The target is a DUF600 family protein from unclassified Betaproteobacteria.

Target sequence: MQGAAAEADSAGVKAIEAIFACVAQGLPEGWQRAWVVVTEMSGTGKERTFEGRFTLSLEAAGDKRWDFVPCNARSVAEGVYGLNDFLEPEKRNWKVATLLFTPNGRFELKYDYTR

Starting nanobody, numbered sequentially rather than by an antibody scheme: QVQLQESGGGLVQAGGSLRLSCAASGRTSSILNTGWYRQAPGKERELVATIFSNGITSYADSVRGRFTIARDNAKNTVYLQMNSLNPEDTAVYYCNAIVVRRGGLGSEEYWGQGTQVTVSS

Modelled complex:
């Protein structure tokens, strides 16, 4: 499998790997879920500012959550913003991006366009 | 889509070695990590070893020092070298891949059909 689709797949893999590598450095033994929530604070396009919040759960149900600090909070938030490269331009104006990781490397990414 | 095919299982005496192979086909450029799981009779499936596309590996405590996971990128194949086998290693071994979902960011899991490893005393 070669071509533009394979290049896009590889870029997506590398972007997620970079985010997870930094997030994982802040996670305790036994973690079961880790959330990265990036909230747009003001502006649009390149003038947007963001706040990152990082929470974890030690339970698969995820009902009890605690804050944690990744290796570099700004780098993680910027990495999540950089995932916009994989969105159609008209879908890049989200207000909240939520990235969820589990220990086996699974992840989900959700965008909320309202406040 | 990703397809996974395991091979290399079989019967071996305690103290022996086996090498399992997991050949991947399809959208292999979307694979984030590949891992081996095992399930012994009456037990839940457990993670044995994982290798990420960037080469980072992880092992369950019960196999650390005895098992080695490695990848041949040219062949899209991940290997599990199992040394110093004991009867408690008897299980069906499954290859697993976590892939980046096309059309939106998220992940999907793909599994092989499993290969039996039986370690006799």
């Amino acid at each position: 499998m070669q071509g533009a689709a394979a290049e896009a797949d590889s870029a997506g893999v590398k972007a997620i790997e970079a985010i997870f590598a930094c997030v994982a450095q802040g996670l305790p033994e036994g973690w079961q879920r880790a959330w990265v929530v990036v909230t747009e604070m003001s502006g649009t396009g390149k003038e947007r500012t963001f706040e990152g919040r990082f929470t974890l759960s030690l339970e698969a149900a995820g009902d009890k959550r605690w804050d944690f600090v990744p290796c570099n909070a700004r780098s993680v938030a910027e990495g999540v913003y950089g995932l916009n490269d994989f969105l159609e331009p008209e879908k890049r104006n989200w207000k909240v991006a939520t990235l969820l990781f589990t220990p086996n490397g699974r992840f989900e990414l959700k965008y909320d366009y309202t406040r | 889509q990703v397809q996974l095919q395991e091979s290399g299982g079989g019967l071996v005496q305690a103290g022996g070695s086996l090498r399992l192979s997991c050949a991947a086909s399809g959208r292999t450029s979307s694979i984030l990590n590949t891992g081996w799981y095992r399930q012994a009779p009456g037990k839940e499936r457990e993670l044995v070893a994982t290798i990420f596309s960037n080469g980072i590996t992880s092992y369950a405590d019960s196999v650390r020092g005895r098992f080695t996971i490695a990848r041949d990128n040219a062949k899209n194949t991940v290997y599990l070298q199992m040394n110093s086998l004991n009867p408690e290693d008897t299980a069906v071994y499954y290859c697993n891949a976590i892939v980046v979902r096309r059309g939106g960011l998220g992940s999907e899991e793909y599994w092989g059909q499993g290969t039996q490893v039986t370690v006799s005393s």

All the structures and binding outcomes here are computed, and none has been measured.

## Variant 1: Gly26Val and Ser30Arg

When Gly26Val and Ser30Arg enter the starting design, predicted binding declines. In CDR1, position 26 makes no steady contact either way, and Arg30 rests against target Asp9 as the serine did. However, binder Arg27 loses its salt bridge to Asp9 and Ser29 its hydrogen bond, which may explain the cost. The starting design remains the current lead.

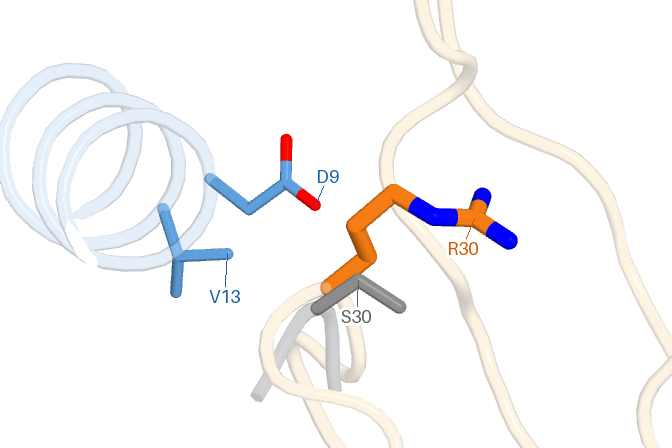
Ser30Arg beside target Asp9 and Val13, with the old side chain gray, the new one orange and target residues blue. Throughout, dashed lines are the polar contacts of just the one model drawn; a bond that most other predictions lack is treated as absent in the text.

## Variant 2: Leu32Asn and Ser53Arg

With Leu32Asn and Ser53Arg, the modelled hold is far looser. In the current lead, CDR1's Leu32 lies against target Ile16, Glu17 and Phe107, while CDR2's Ser53 hydrogen-bonds to Glu17. The variant cannot be placed reliably. A polar amide probably suits the leucine's largely hydrophobic site poorly, though the arginine may also contribute.

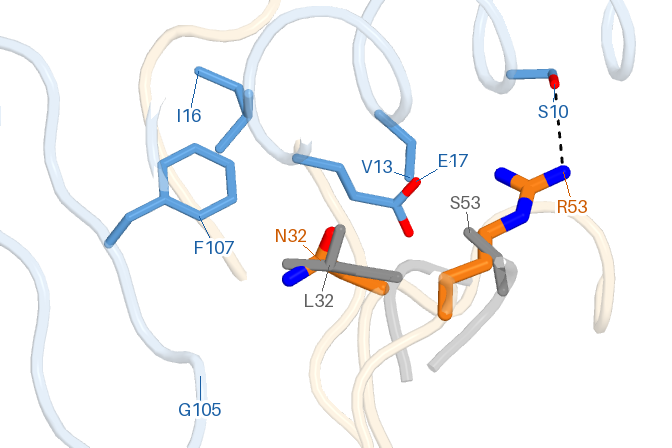
Leu32Asn and Ser53Arg with target Ile16, Glu17 and Phe107.

## Variant 3: Gly104Val

Gly104Val produces a gain in predicted binding. The CDR3 glycine has no steady partner, whereas valine reaches target Ile16, Phe86 and Phe107. As the only mutation it earns the credit, probably by covering hydrophobic surface that glycine leaves unused. This becomes the current lead.

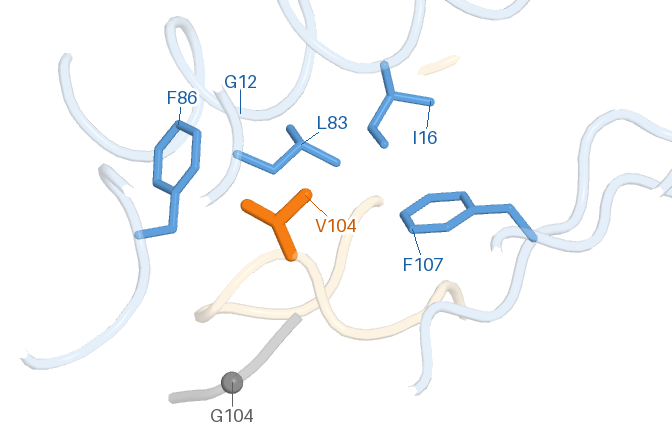
Gly104Val with target Ile16, Phe86 and Phe107, the old binder laid onto the new pose.

## Variant 4: Asn33Tyr and Ile98Glu

When Asn33Tyr and Ile98Glu are introduced, computed binding declines sharply. Binder Asn33 normally hydrogen-bonds to the backbone of target Asn104, and CDR3's Ile98 lies over target Gly105 and Arg106. Glutamate might seem a good partner for that arginine, but no dependable pose emerges. Lost packing or the tyrosine's bulk could be responsible.

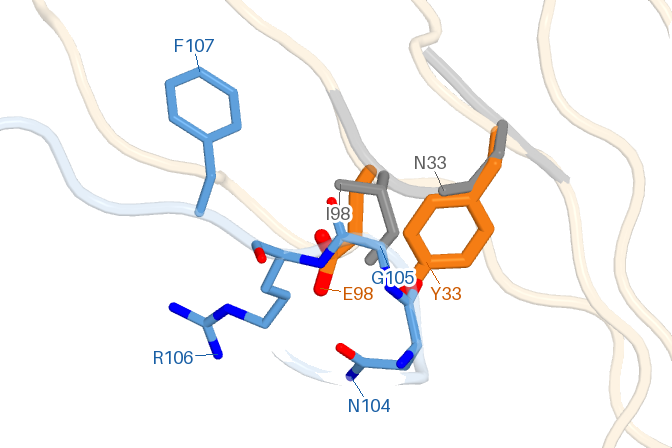
Ile98Glu and Asn33Tyr laid onto the earlier pose, near target Asn104, Gly105 and Arg106.

## Variant 5: Asn54Arg and Ser107Tyr

With Asn54Arg and Ser107Tyr, the predicted hold is neither tighter nor looser. In CDR2, Arg54 still touches target Glu17 but loses the backbone hydrogen bond. In CDR3, Tyr107 lies against target Arg106 and Phe107, giving up the serine's hydrogen bonds to the latter.

Binder Ser29 also loses its bond to target Asp9, while binder Ser30 and Thr50 gain bonds to the target backbone. These exchanges may cancel, and neither mutation is kept.

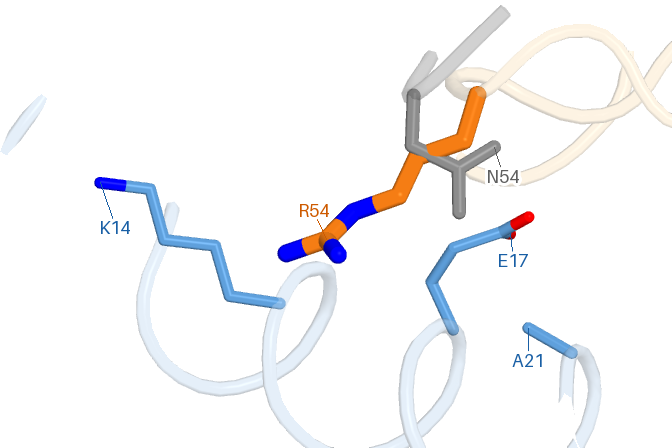
Asn54Arg with target Lys14, Glu17 and Ala21.

## Variant 6: Leu32Ala and Val104Asp

Introduced into the current lead, Leu32Ala and Val104Asp produce a large loss in predicted binding. Both original side chains press against target Ile16 and Phe107. Alanine only grazes its site, and aspartate merely brushes target Leu87, Leu109 and Tyr111. Shortening one side chain and charging the other probably strips this hydrophobic patch of much of its cover.

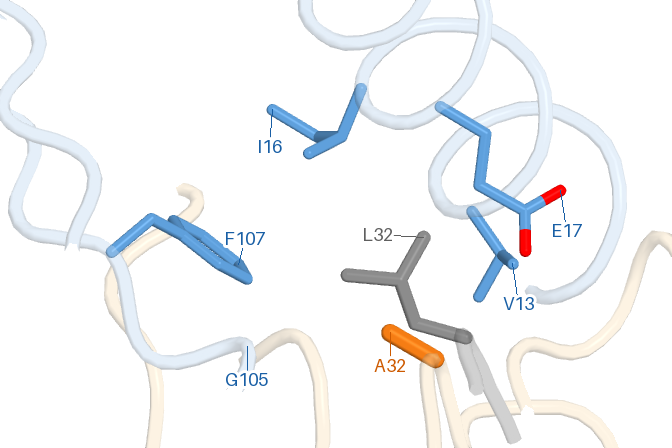
Leu32Ala with target Val13, Ile16, Glu17 and Phe107.

## Variant 7: Arg27Gln and Leu32Val

When Arg27Gln and Leu32Val go in, modelled binding falls steeply. Neutral glutamine cannot keep the salt bridge to target Asp9. Valine still meets target Ile16 and Phe107, trading Glu17 for Val13, but the pose shifts and binder Ser29 loses its contacts with target Ala6 and Asp9. Either the missing charge or the shorter side chain could be unsettling CDR1.

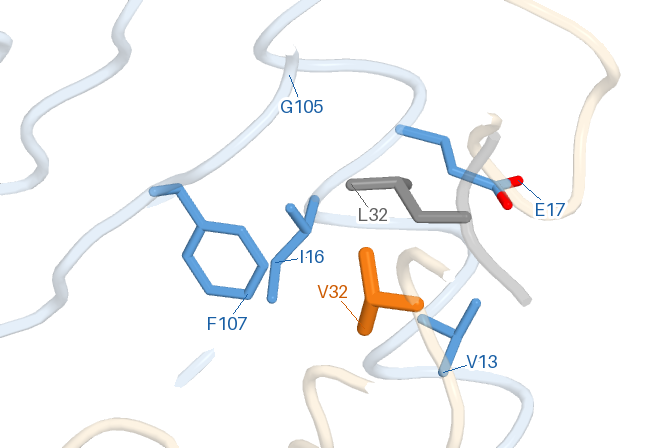
Leu32Val with target Val13, Ile16, Glu17 and Phe107.

## Variant 8: Val100Asn

The mutation is Val100Asn, and the expected hold is far looser. This CDR3 valine sits against target Val13 and Phe107, and with asparagine no convincing complex is found. The two side chains are similar in size, so polarity is the likely problem: those hydrophobic target side chains offer an amide no hydrogen-bonding partner.

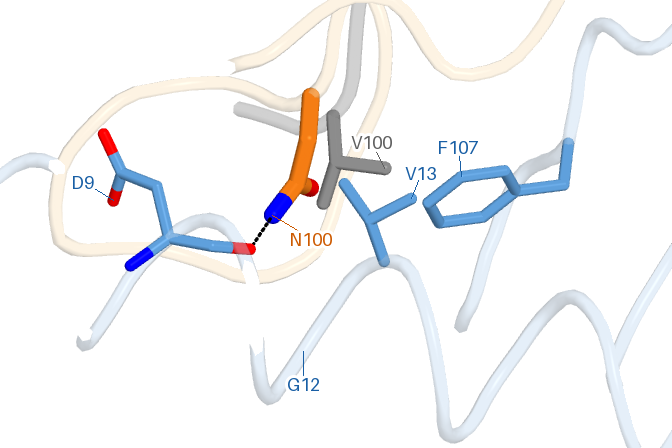
Val100Asn with target Gly12, Val13 and Phe107.

## Variant 9: Asn33Lys and Gly106Leu

Asn33Lys and Gly106Leu produce a loss in computed binding. Lysine preserves the hydrogen bond to the backbone of target Asn104 and adds packing there. In CDR3, leucine only skims target Phe107, much as glycine did. The contacts do not explain the decline.

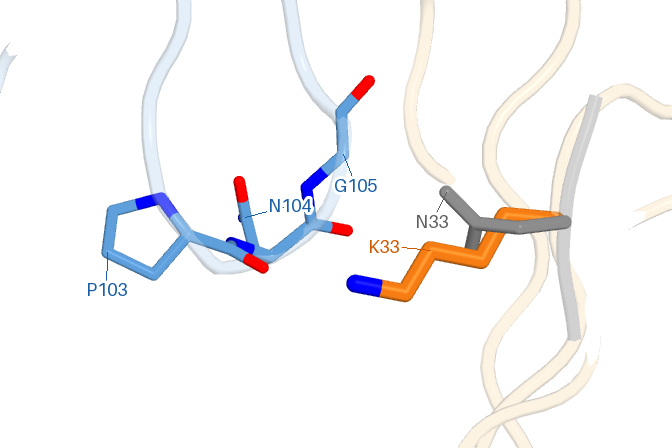
Asn33Lys with target Pro103, Asn104 and Gly105.

## Variant 10: Ser29Phe and Asn54His

When Ser29Phe and Asn54His are introduced, predicted binding drops markedly. In the current lead, Ser29 touches target Ala6 and hydrogen-bonds to Asp9, while binder Asn54 engages target Glu17. The variant has no trustworthy pose. Phenylalanine lacks the hydroxyl and may crowd the target helix, but its effect cannot be separated from the histidine's.

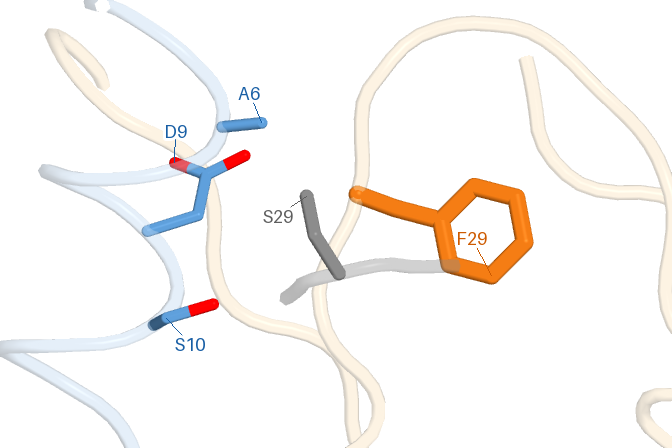
Ser29Phe laid onto the earlier pose, beside target Ala6, Asp9 and Ser10.

## Variant 11: Phe52Ser and Val100Tyr

With Phe52Ser and Val100Tyr, the modelled hold is looser. Tyrosine keeps the valine's contacts with target Val13 and Phe107 and adds Gly12 and Ile16. In CDR2, however, serine loses the aromatic contact with target Phe20, and binder Leu32 trades target Glu17 for Val13. The missing ring may outweigh the added packing, or the tyrosine may itself fit awkwardly.

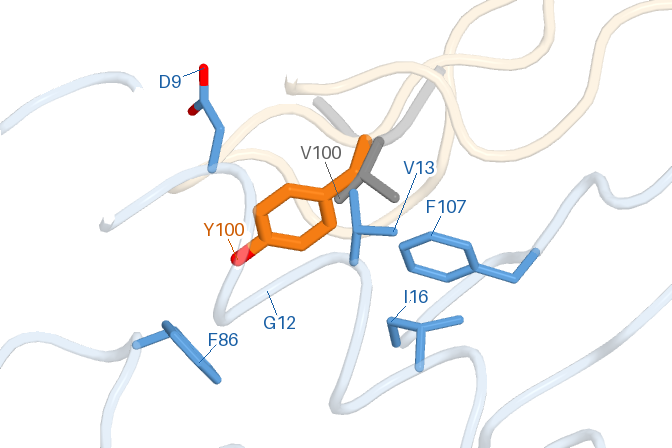
Val100Tyr with target Gly12, Val13, Ile16 and Phe107.

## Variant 12: Ile98Thr and Ser107Asp

Ile98Thr and Ser107Asp produce a large loss in predicted binding. Threonine still touches target Arg106 but no longer Gly105. Aspartate gains a salt bridge to Arg106 and keeps a hydrogen bond to target Phe107, though the backbone-to-backbone pairing disappears. Variant 5 loses that pairing without net cost, so reduced packing at binder position 98, or the price of desolvating aspartate, seems a likelier cause.

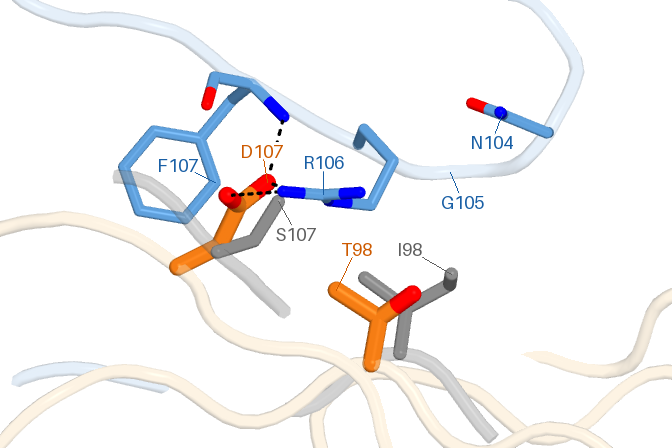
Ser107Asp and Ile98Thr with target Gly105, Arg106 and Phe107.

## Variant 13: Asn54Asp and Ser107Arg

When Asn54Asp and Ser107Arg enter the current lead, computed binding declines steeply. The original residues hydrogen-bond to target Glu17 and Phe107 respectively, and the variant's placement is too uncertain to assign contacts. Repulsion is plausible at both sites, since aspartate would sit beside target Glu17 and arginine near target Arg106.

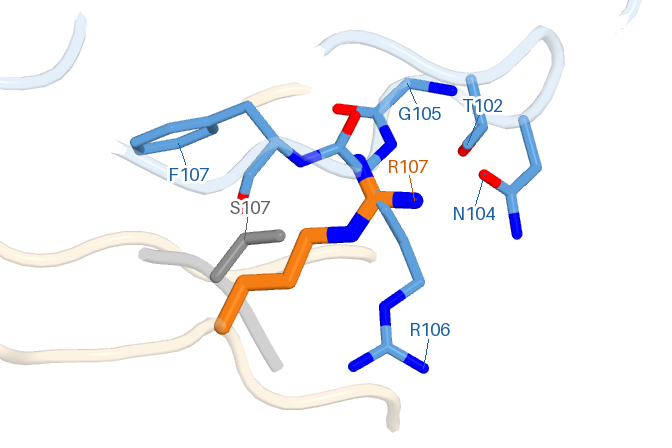
Ser107Arg laid onto the earlier pose, near target Arg106 and Phe107.

## Variant 14: Leu32Asn and Phe52Asn

With Leu32Asn and Phe52Asn, the predicted hold is much looser. Side chains that cover target Ile16, Phe107 and Phe20 become small amides, and no reliable complex results. This fits the earlier signs that both binder positions need substantial hydrophobic groups, although neither is tested alone.

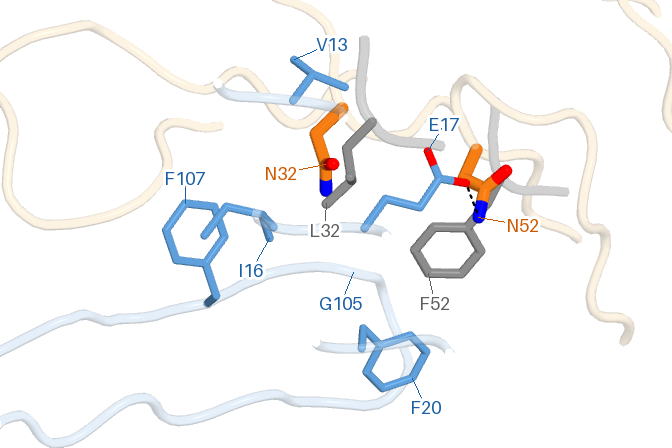
Leu32Asn and Phe52Asn with target Ile16, Phe20 and Phe107.

## Variant 15: Asn33Ser and Leu105Lys

Asn33Ser and Leu105Lys produce a gain in modelled binding. Serine retains the hydrogen bond to the backbone of target Asn104. In CDR3, lysine keeps the backbone pairing with target Leu109 but gives up the leucine's contact with target Tyr111.

Binder Tyr37 and Glu109 now hydrogen-bond to target Asn104, and binder Ile98 packs against it. The smaller serine may let that target loop settle closer, though either mutation could be responsible. Both join Gly104Val in the current lead.

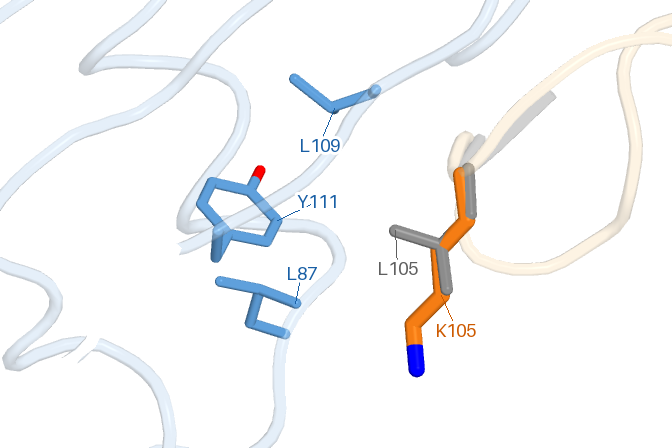
Leu105Lys with target Leu87, Leu109 and Tyr111.

## Variant 16: Ser30Ala and Asn54Gly

When Ser30Ala and Asn54Gly are added, predicted binding improves. Alanine rests on target Asp9 as serine did, and glycine keeps the backbone hydrogen bond to target Glu17 while shedding the asparagine's packing. Binder Ser29 gains packing against Asp9 and binder Phe52 against Glu17, although binder Ser53 loses its backbone bond to Glu17. Smaller side chains may let their neighbours approach the helix more closely. Both mutations are kept.

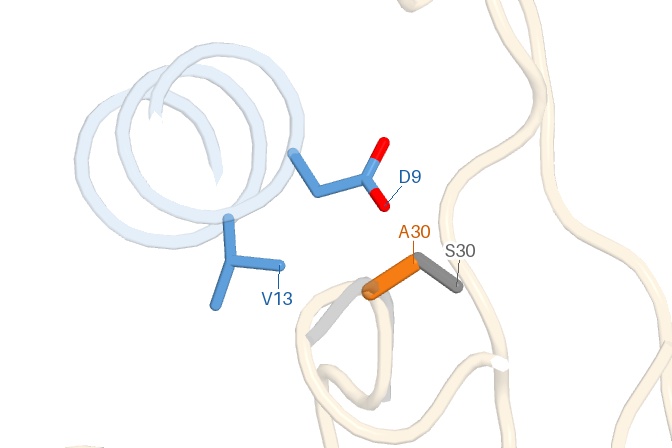
Ser30Ala with target Asp9 and Val13.

## The resulting design

Variant 16 is the best overall. It carries Ser30Ala, Asn33Ser, Asn54Gly, Gly104Val and Leu105Lys, has a confidently modelled interface, and is predicted to bind far better than the starting nanobody.

Final sequence: QVQLQESGGGLVQAGGSLRLSCAASGRTSAILSTGWYRQAPGKERELVATIFSGGITSYADSVRGRFTIARDNAKNTVYLQMNSLNPEDTAVYYCNAIVVRRGVKGSEEYWGQGTQVTVSS

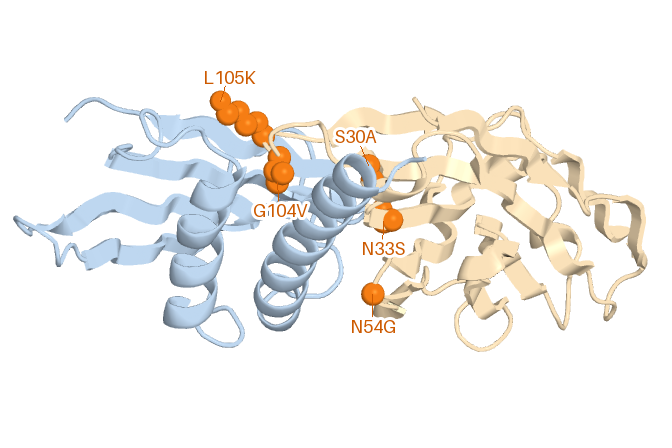
The final complex, with the target pale blue, the binder pale orange and side chains that differ from the start as orange spheres.

## What this target wants

The predictions favor hydrophobic cover for target Val13, Ile16, Phe20, Phe86 and Phe107, supplied by binder Leu32, Phe52, Val100 and Val104, with Ile98 along the adjoining target strand. The evidence is cleanest for the binder's two valines, whose positions are each mutated alone.

Around this core, the favored design pairs binder Arg27 and Arg102 with target Asp9, and binder Glu109 with target Arg106. Binder serines 29, 33 and 53 hydrogen-bond to target Asp9, Asn104 and Glu17 respectively, while the backbones of binder Lys105 and Ser107 pair with the target strand. Small residues fare best at binder positions 30, 33 and 54, though that evidence comes from paired mutations.

The predictions argue against shrinking the core side chains or making them polar, adding bulk at binder positions 29, 30 or 33, and placing either charge at binder position 107. Even a new salt bridge, or extra packing, can accompany weaker predicted binding when existing hydrophobic contacts are lost.